Endoribonuclease YbeY from a Rhodospirillaceae bacterium poses a mixed chemical problem. At the chosen site, one helix offers a greasy face (Leu60, Ile63 and Tyr64), while acidic residues lie close by: Asp8, Glu46 and Asp95 on strands, Glu79 and Asp87 on loops. A binder has to cover the greasy face and also satisfy the acids.

The binder here is a nanobody, a single antibody domain that makes contact mainly through three loops, CDR1, CDR2 and CDR3. Both chains are numbered sequentially from the first residue shown. Structures and outcomes alike are computed, not measured, so whether any of these designs really binds is unknown.

Target sequence: MADSIIIDISVDETLAEDVPDELLESVASLARCAWSWINKSEETAEISLLLTGDAHMRELNKIYRDQDRPTNVLSFVSEEVEAPKADNAPILLGDIVLAYGIIGEEAKRHGKTFADHICHMAVHGVLHLAGYDHETGAEAEKMRVLETEILAAAGIGDPYQNWIDGAA

Starting nanobody, the first current lead: EVQLVESGGGVVQPGGSLRLSCVASRISLSLIRIAWYRQTPGNQRDWLATIGPNGITRYADSVKGRFTVSRDNAKNTVYLQMNSLRPEDTALYYCRDGYGKYWGQGTLVTVSS

The predicted pose of the binder on its target:
């Protein structure tokens, strides 16, 4: 019904690379798909997505995670406990930040298109906002299965195919 | 350490206007979402408005049409323009970063005759 989800996608204005509109649409589409796959609520949700460079990702990772290095994706679960569902106010789920450079390097290393890999990272980020985690082996397996299902529904191949990242 | 500092609160008559400011330090507002909240004694903080890095805004129905959030990245500042103020708008007003770690200390708005 009012099952809409608001994907607020932004590109860091200091990002040197041009980001095609088609890529932004794909990222937003996959984030929306991921949320509707797992969402059990009828409340309108909001998710913020930011594509940024590695330097700014490093800054965020340092400030918010105490790790002075860039990373491919950061997710920030909203800590705003919703008041009684008021009016039309969306439920803020949180923020996803994607590091354009690192994601590109990872895509090359793993033989994936950039578009497929960044969409996978967006799906991964949405699952984190929804409370999924990979701290334990069981949690990691559940999350990987879910990611694979969501991506397959969007026509993206299994990101966890048994590719040799190094000798097993 | 990131800091958020609100200012611009004060006493105003019903129907009046105020503009609140939220100045950020040690992080660029171009990278983060900022939201405004208010709190009356004994109650939870109520979300009022949000502005994202791309300038997209959202408003709670209770303030839609009366409050406007805006951003000036050159000054690393977010504003809350409050018009047509009512006694029920009396509250402590806070800004918060969208990544959920930092709150300002708040600025008091009192609407009274």

Q: The first design makes the edit N54W in CDR2. In the current lead, the binder's Asn54 hydrogen-bonds to the target's Ser10. What happens when a large aromatic ring takes its place?

A: The design ranks lower, and the lead stays as it is. Trp54 keeps the hydrogen bond to Ser10 and adds contact with Ser48 and Leu50, so the contacts alone do not explain the drop. Perhaps the site has little room for so much bulk here.

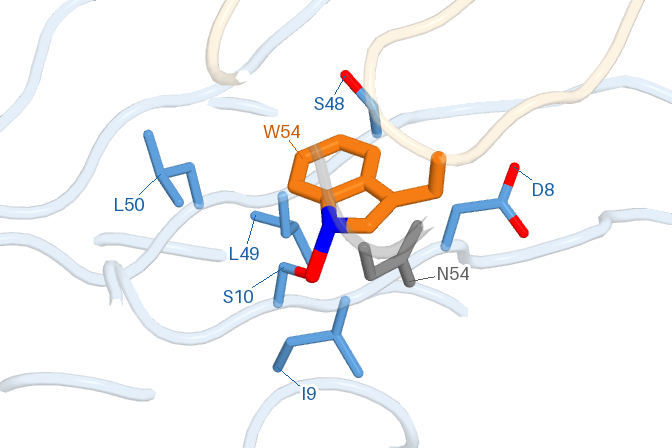
Close-up of N54W, with the old side chain in gray, the new one in orange and target residues, including Ser10, Ser48 and Leu50, in blue. The close-ups each come from a single predicted structure, whose polar contacts are dashed; the description keeps to bonds found in a majority of the models.

Q: Next comes Y99F in CDR3, an edit that removes only a hydroxyl group. The binder's Tyr99 sits among the target's Leu60, Tyr64, Phe76, Asp95 and Val97. Does the hydroxyl matter?

A: The modelled interface improves without it, and Y99F is carried forward into a new lead. Phe99 still touches Leu60, Tyr64, Phe76 and Asp95, though no longer Val97, and Leu31 now reaches Leu60. The old hydroxyl had no recorded hydrogen bond to the target, so a fully nonpolar ring probably suits this largely greasy pocket better.

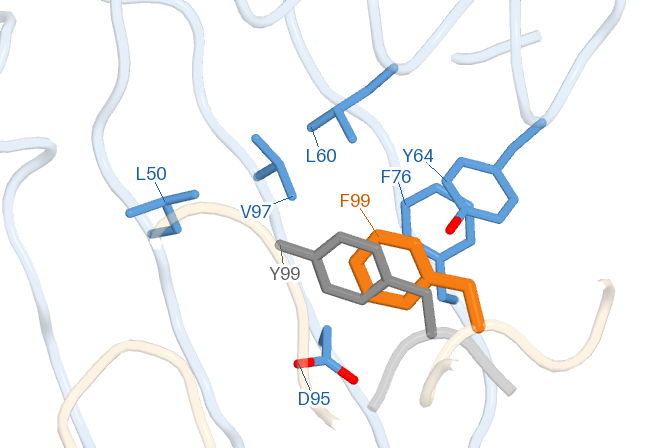
Close-up of Y99F, with the target's Leu60, Tyr64, Phe76, Asp95 and Val97 among the residues drawn.

Q: R58K swaps one positive side chain for another in CDR2. The binder's Arg58 forms a salt bridge with the target's Glu46. Is lysine an adequate substitute?

A: It ranks about level with the current lead, which is kept. Lys58 holds the salt bridge and also lies against Glu46. The likely reason for the near tie is that the positive charge is preserved.

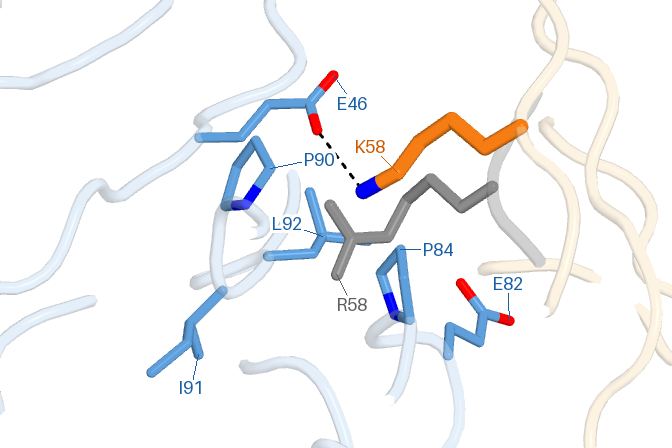
Close-up of R58K, with the target's Glu46, Pro90 and Leu92 among the residues drawn.

Q: L31F+I32Y puts two aromatic rings into CDR1. The binder's Leu31 nestles against the target's Leu50, His56 and Leu60, while Ile32 only grazes Leu60. Can the loop take the extra size?

A: This design is predicted to bind far worse, so the lead is unchanged. Phe31 touches Asp12, Leu50 and His56 but not Leu60, which Tyr32 now covers along with Tyr64. Meanwhile Ile27 loses its contacts with Ile63 and Tyr64. The added bulk may push the loop out of place, though the two edits are not separated.

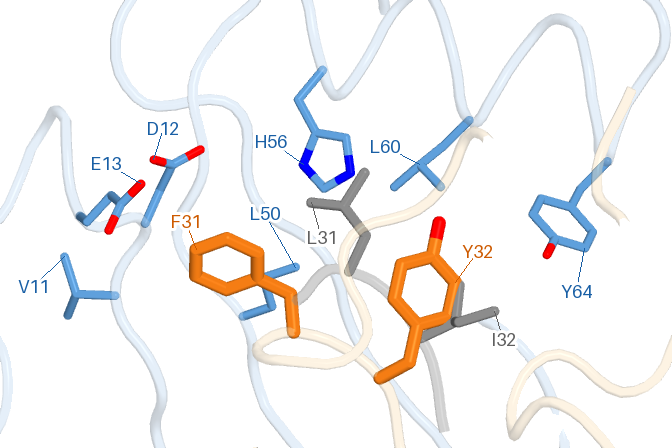
Close-up of L31F+I32Y, with the target's Asp12, Leu50, His56, Leu60 and Tyr64 among the residues drawn.

Q: L31Y+R33Q also changes CDR1. Leu31 makes the same contacts as before, and the binder's Arg33 rests on the target's Leu92 and forms a salt bridge with Asp95. What follows when both are replaced?

A: The pair is predicted to destabilize the complex severely, and the lead stands. Neither new side chain can be placed reliably, so there are no new contacts to read. Glutamine carries no charge to pair with Asp95, which may contribute, but the design cannot say which edit does more harm.

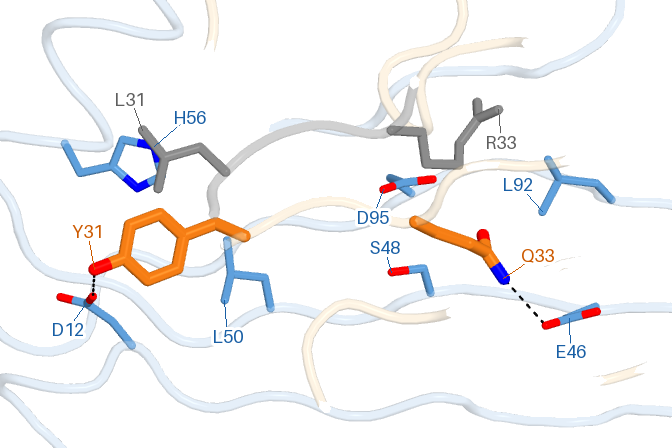
Close-up of L31Y+R33Q, with the target's Leu50, His56, Leu92 and Asp95 among the residues drawn.

Q: I27M is a quiet-looking edit in CDR1, one greasy side chain for another. The binder's Ile27 lies against the target's Ile63 and Tyr64. Is the exchange neutral?

A: Far from it: the design ranks much lower and the lead is retained. Met27 still meets Ile63 and Tyr64, and the only recorded loss is Leu31's contact with Leu60. That seems too little to account for so large a fall. Methionine's greater flexibility is one possible factor.

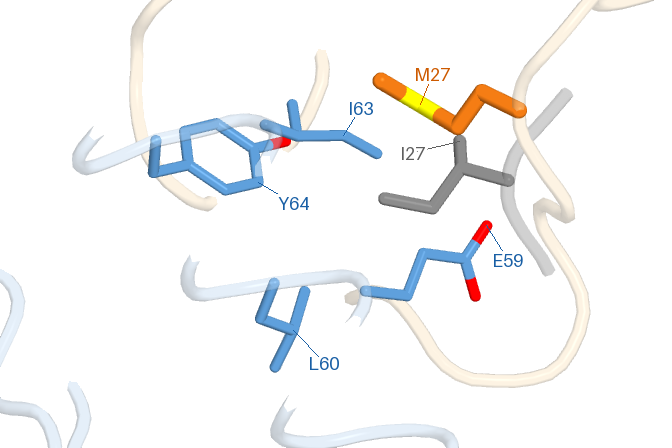
Close-up of I27M, with the target's Glu59, Leu60, Ile63 and Tyr64 drawn.

Q: L31A trims a CDR1 side chain to a stub. In the current lead, Leu31 covers the target's Leu50, His56 and Leu60. How much does that coverage count?

A: Enough that the shortened version is predicted to weaken binding, leaving the lead in place. Ala31 only brushes Leu50, although Arg58 gains contact with Pro90. Since this is a single edit, the lost greasy contact is the likely cause.

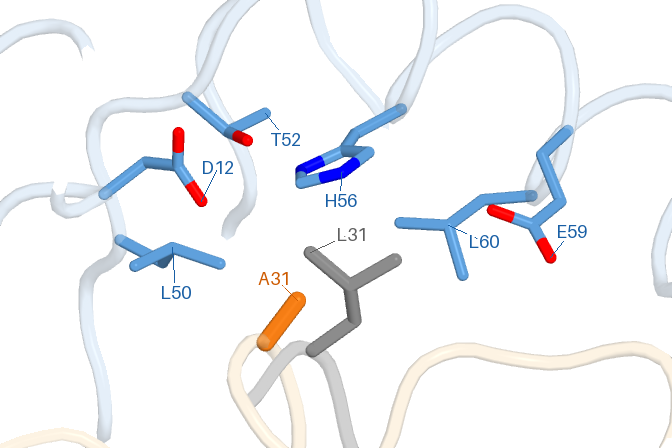
Close-up of L31A, with the target's Leu50, His56 and Leu60 among the residues drawn.

Q: R33K keeps the positive charge in CDR1. Arg33 pairs with the target's Asp95 and also rests on Leu92. Does charge alone suffice here?

A: Not according to the prediction: the design ranks lower and is not adopted. Lys33 keeps the salt bridge with Asp95 but loses Leu92, while Arg96 gains a salt bridge with Glu80. Arginine's larger head group probably serves both neighbors better.

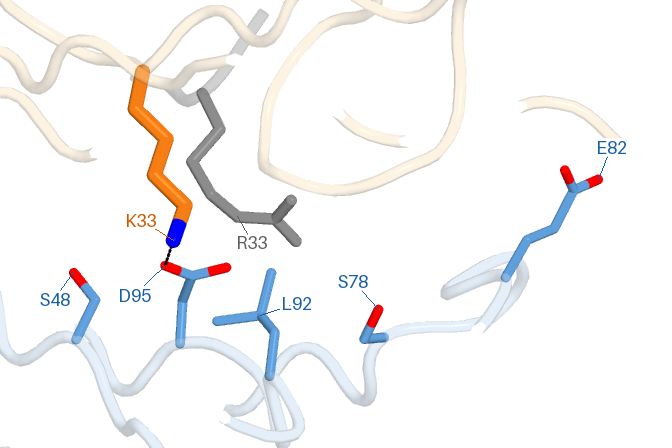
Close-up of R33K, with the target's Leu92 and Asp95 among the residues drawn.

Q: I27L+S30R+P53T spans CDR1 and CDR2. Ile27 touches the target's Ile63 and Tyr64, Ser30 skims Glu13 and Leu50, and Pro53 just reaches Ser10. Do added polar groups help?

A: The modelled interface deteriorates, and the lead remains. Yet Arg30 forms salt bridges with Asp12 and Glu13, Thr53 hydrogen-bonds to Ser10, and Arg33 gains salt bridges with Asp8 and Glu46. Against that, the whole pose shifts, Leu27 merely grazes Tyr64 and Leu31 leaves Leu60. Weaker greasy contact may outweigh the new polar ones, but no single edit can be blamed.

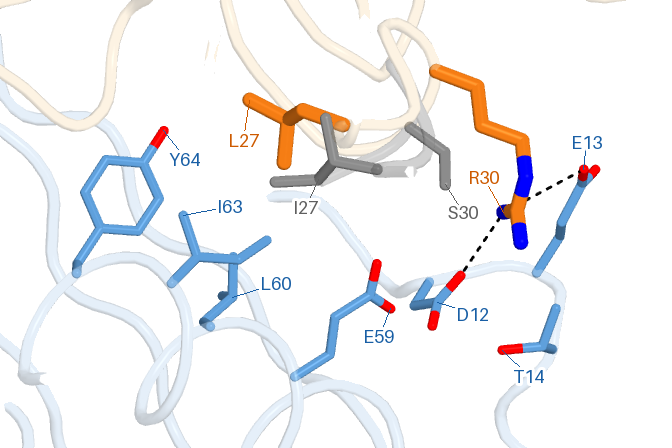
Close-up of I27L+S30R, with the target's Asp12, Glu13, Ile63 and Tyr64 among the residues drawn.

Q: D97Q+Y102L alters CDR3 twice. The binder's Asp97 hydrogen-bonds to the target's Tyr64, and Tyr102 lies against Ile63 and Tyr64. Can glutamine and leucine take over?

A: The design ranks far lower, so the lead does not change. The model settles on no dependable position for either new side chain. Losing the aromatic ring at 102 may hurt, but the two edits are not tested apart.

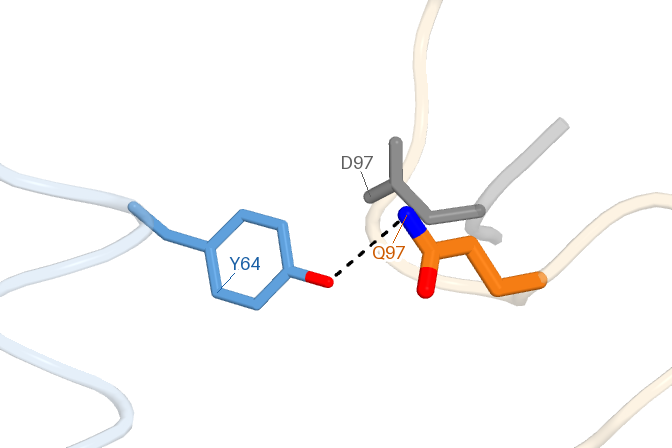
Close-up of D97Q, with the target's Tyr64 drawn.

Q: S30W+R58H+D97H touches all three loops. Ser30 makes slight contact with the target's Glu13 and Leu50, Arg58 holds its salt bridge with Glu46, and Asp97 hydrogen-bonds to Tyr64. What does this combination do?

A: It is predicted to bind far worse, and the lead is kept. None of the three replacements has a trustworthy position. Histidine is mostly uncharged at neutral pH, so a weakened pairing with Glu46 is one plausible contributor among several.

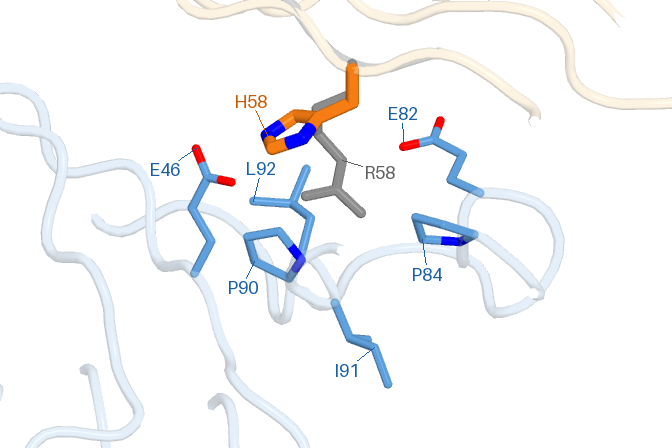
Close-up of R58H, laid onto the earlier design's pose, with the target's Glu46, Pro90 and Leu92 among the residues drawn.

Q: R58V changes that CDR2 position alone. Arg58 still pairs with the target's Glu46. What if the side chain is greasy instead of charged?

A: This one edit is predicted to destabilize the complex badly, and the lead holds. Val58 cannot be placed with confidence. Valine offers no charge for Glu46, which is the likely problem and agrees with lysine's near tie at the same position.

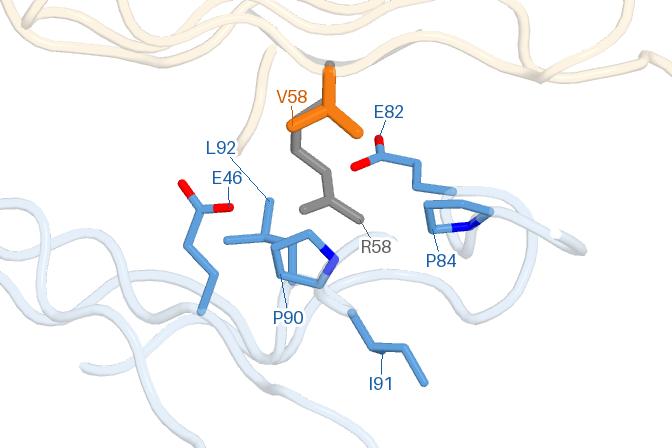
Close-up of R58V, laid onto the earlier design's pose, with the target's Glu46, Pro90 and Leu92 among the residues drawn.

Q: S28T+G52S makes small edits in CDR1 and CDR2. Neither Ser28 nor Gly52 has a lasting contact with the target. Can such modest changes matter?

A: They are predicted to strengthen binding, and both edits enter the new lead. Thr28 hydrogen-bonds to the target's Glu59 through its backbone as well as its side chain, and Ser52 hydrogen-bonds to Asp8. Small polar groups probably suit these acids, though the share owed to each edit is unknown.

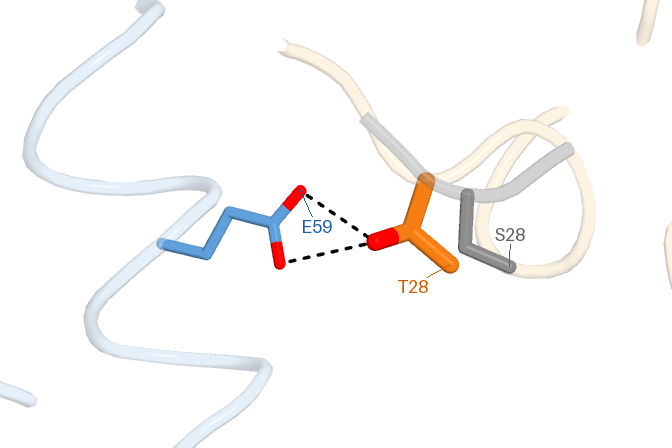
Close-up of S28T, with the target's Glu59 drawn.

Q: N54D+R58T+Y102F combines CDR2 and CDR3 edits. In the current lead, Asn54's side chain hydrogen-bonds to the backbone of the target's Ile9 and touches Ser10. Arg58 pairs with Glu46, and Tyr102 covers Ile63 and Tyr64. Where does this land?

A: Far below the lead, which stays. All three new side chains lack a reliable position. Threonine removes the positive charge at 58, a likely contributor given the valine result, but the effects of Asp54 and Phe102 remain hidden.

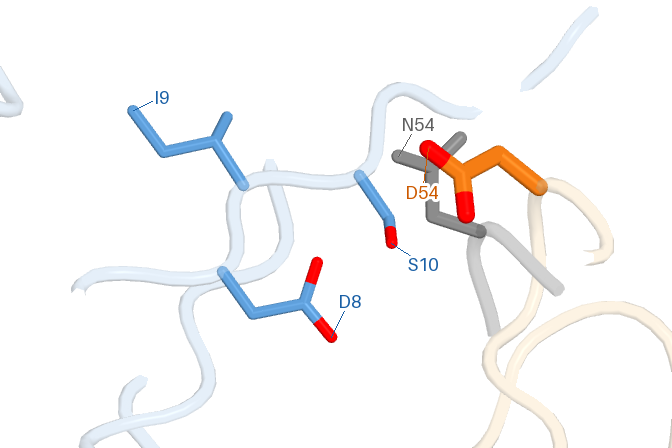
Close-up of N54D, with the target's Asp8, Ile9 and Ser10 drawn.

Q: T28K+Y102M places a positive charge near an acid and removes an aromatic ring. Thr28 hydrogen-bonds to the target's Glu59 by backbone and side chain, and Tyr102 lies against Ile63 and Tyr64. Does lysine find its partner?

A: The design ranks lower and is set aside. Lys28 only skims Glu59, and Met102 has no steady contact. Lys101 gains a salt bridge with Glu79 and Ile32 meets Tyr64, but Leu31 leaves Leu50 and Leu60, and Ser52 loses Asp8. The lost contacts may outweigh the gains, with the two edits' shares unresolved.

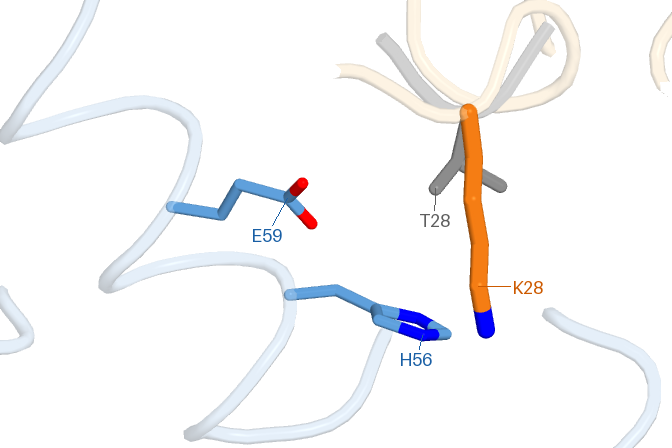
Close-up of T28K, with the target's His56 and Glu59 drawn.

Q: N54S+I56K+T57A rewrites part of CDR2. Asn54 bonds to the backbone of the target's Ile9 and touches Ser10, Ile56 lies against Asp8, and Thr57 has no steady contact. What does the trio achieve?

A: It ranks higher, and all three edits are carried into a new lead. Ser54 hydrogen-bonds to Asp8, while Lys56 contacts Asp8 and Glu46 and forms a salt bridge with Glu46. Ala57 still touches nothing steadily. A positive charge beside two acids is a sensible explanation, but the edits are not isolated.

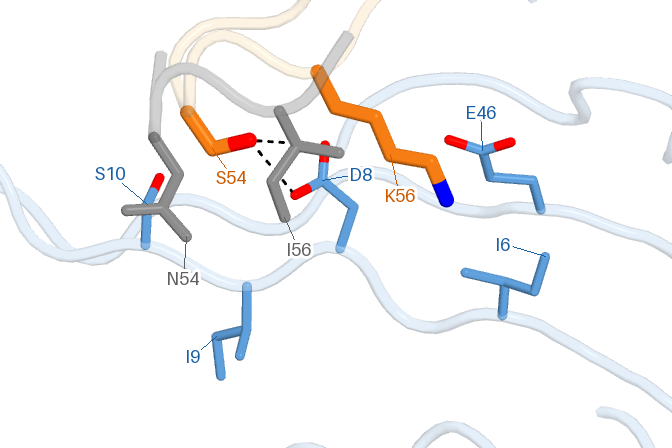
Close-up of N54S+I56K, with the target's Asp8, Ile9, Ser10 and Glu46 among the residues drawn.

Q: P53I+F99W+G100S enlarges side chains in CDR2 and CDR3. Pro53 lightly touches the target's Ser10, Ser48, Leu50 and Asp95, Phe99 packs among Tyr64, Phe76 and Asp95, and Gly100 grazes Glu79. Is bigger better?

A: The prediction says no: binding is expected to weaken, and the lead is unchanged. Ile53 settles on Leu50 and Asp95, and Trp99 adds Leu60 and a hydrogen bond to Asp95, while Ser100 only brushes Tyr64. Elsewhere, Lys56 loses its packing on Asp8 and Glu46, and Lys101 loses its hydrogen bond to the backbone of Ile63. The extra bulk may disturb these neighbors, though which edit does so is unclear.

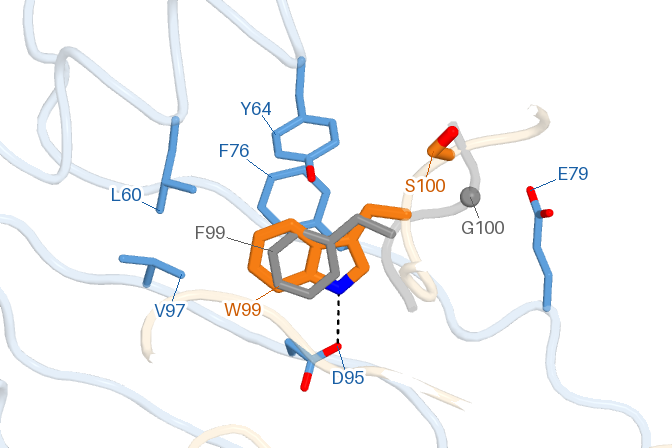
Close-up of F99W+G100S, with the target's Leu60, Tyr64, Phe76, Glu79 and Asp95 among the residues drawn.

The current lead is therefore the best design overall. It carries S28T+G52S+N54S+I56K+T57A+Y99F and ranks far higher than the starting nanobody.

Final sequence: EVQLVESGGGVVQPGGSLRLSCVASRITLSLIRIAWYRQTPGNQRDWLATISPSGKARYADSVKGRFTVSRDNAKNTVYLQMNSLRPEDTALYYCRDGFGKYWGQGTLVTVSS

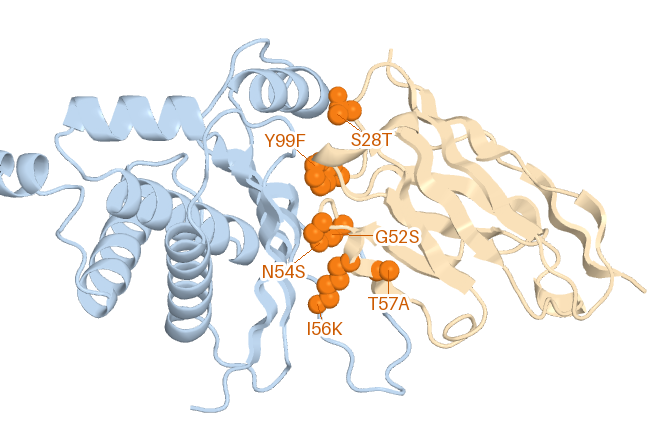
The whole final complex, with the target in pale blue, the binder in pale orange and the side chains that differ from the start as orange spheres.

What does this target want from a binder? The predictions favor a greasy core ringed by well-placed charges. In CDR1, Ile27 and Leu31 cover the helix around His56, Leu60, Ile63 and Tyr64. Trimming Leu31 to alanine costs rank, and so does changing Ile27 to methionine, even though its contacts persist. In CDR3, position 99 favors phenylalanine over tyrosine; tryptophan has been seen only in a losing combination. Tyr102 is best left alone for now, since every replacement ranks lower, though always alongside other edits. The same caution applies to Asp97, which bonds to Tyr64.

The acids call for positive partners, and position matters. Arg33 serves Asp95 and Leu92 together, and lysine is a poorer stand-in. Position 58 needs a positive charge facing Glu46, where arginine and lysine rank about equally and valine fails badly in the prediction. Lys56 appears to add a second partner for Glu46. Yet positive charge is no cure-all: the designs with Arg30 and Lys28 both rank lower, in mixed company. Small polar side chains at 28, 52 and 54 appear in the winning combinations, reaching Glu59 and Asp8.

What to avoid, then, is losing the charge at 58, shrinking Leu31 or putting tryptophan at 54. More contacts do not guarantee a better rank, and edits made together still need testing one by one.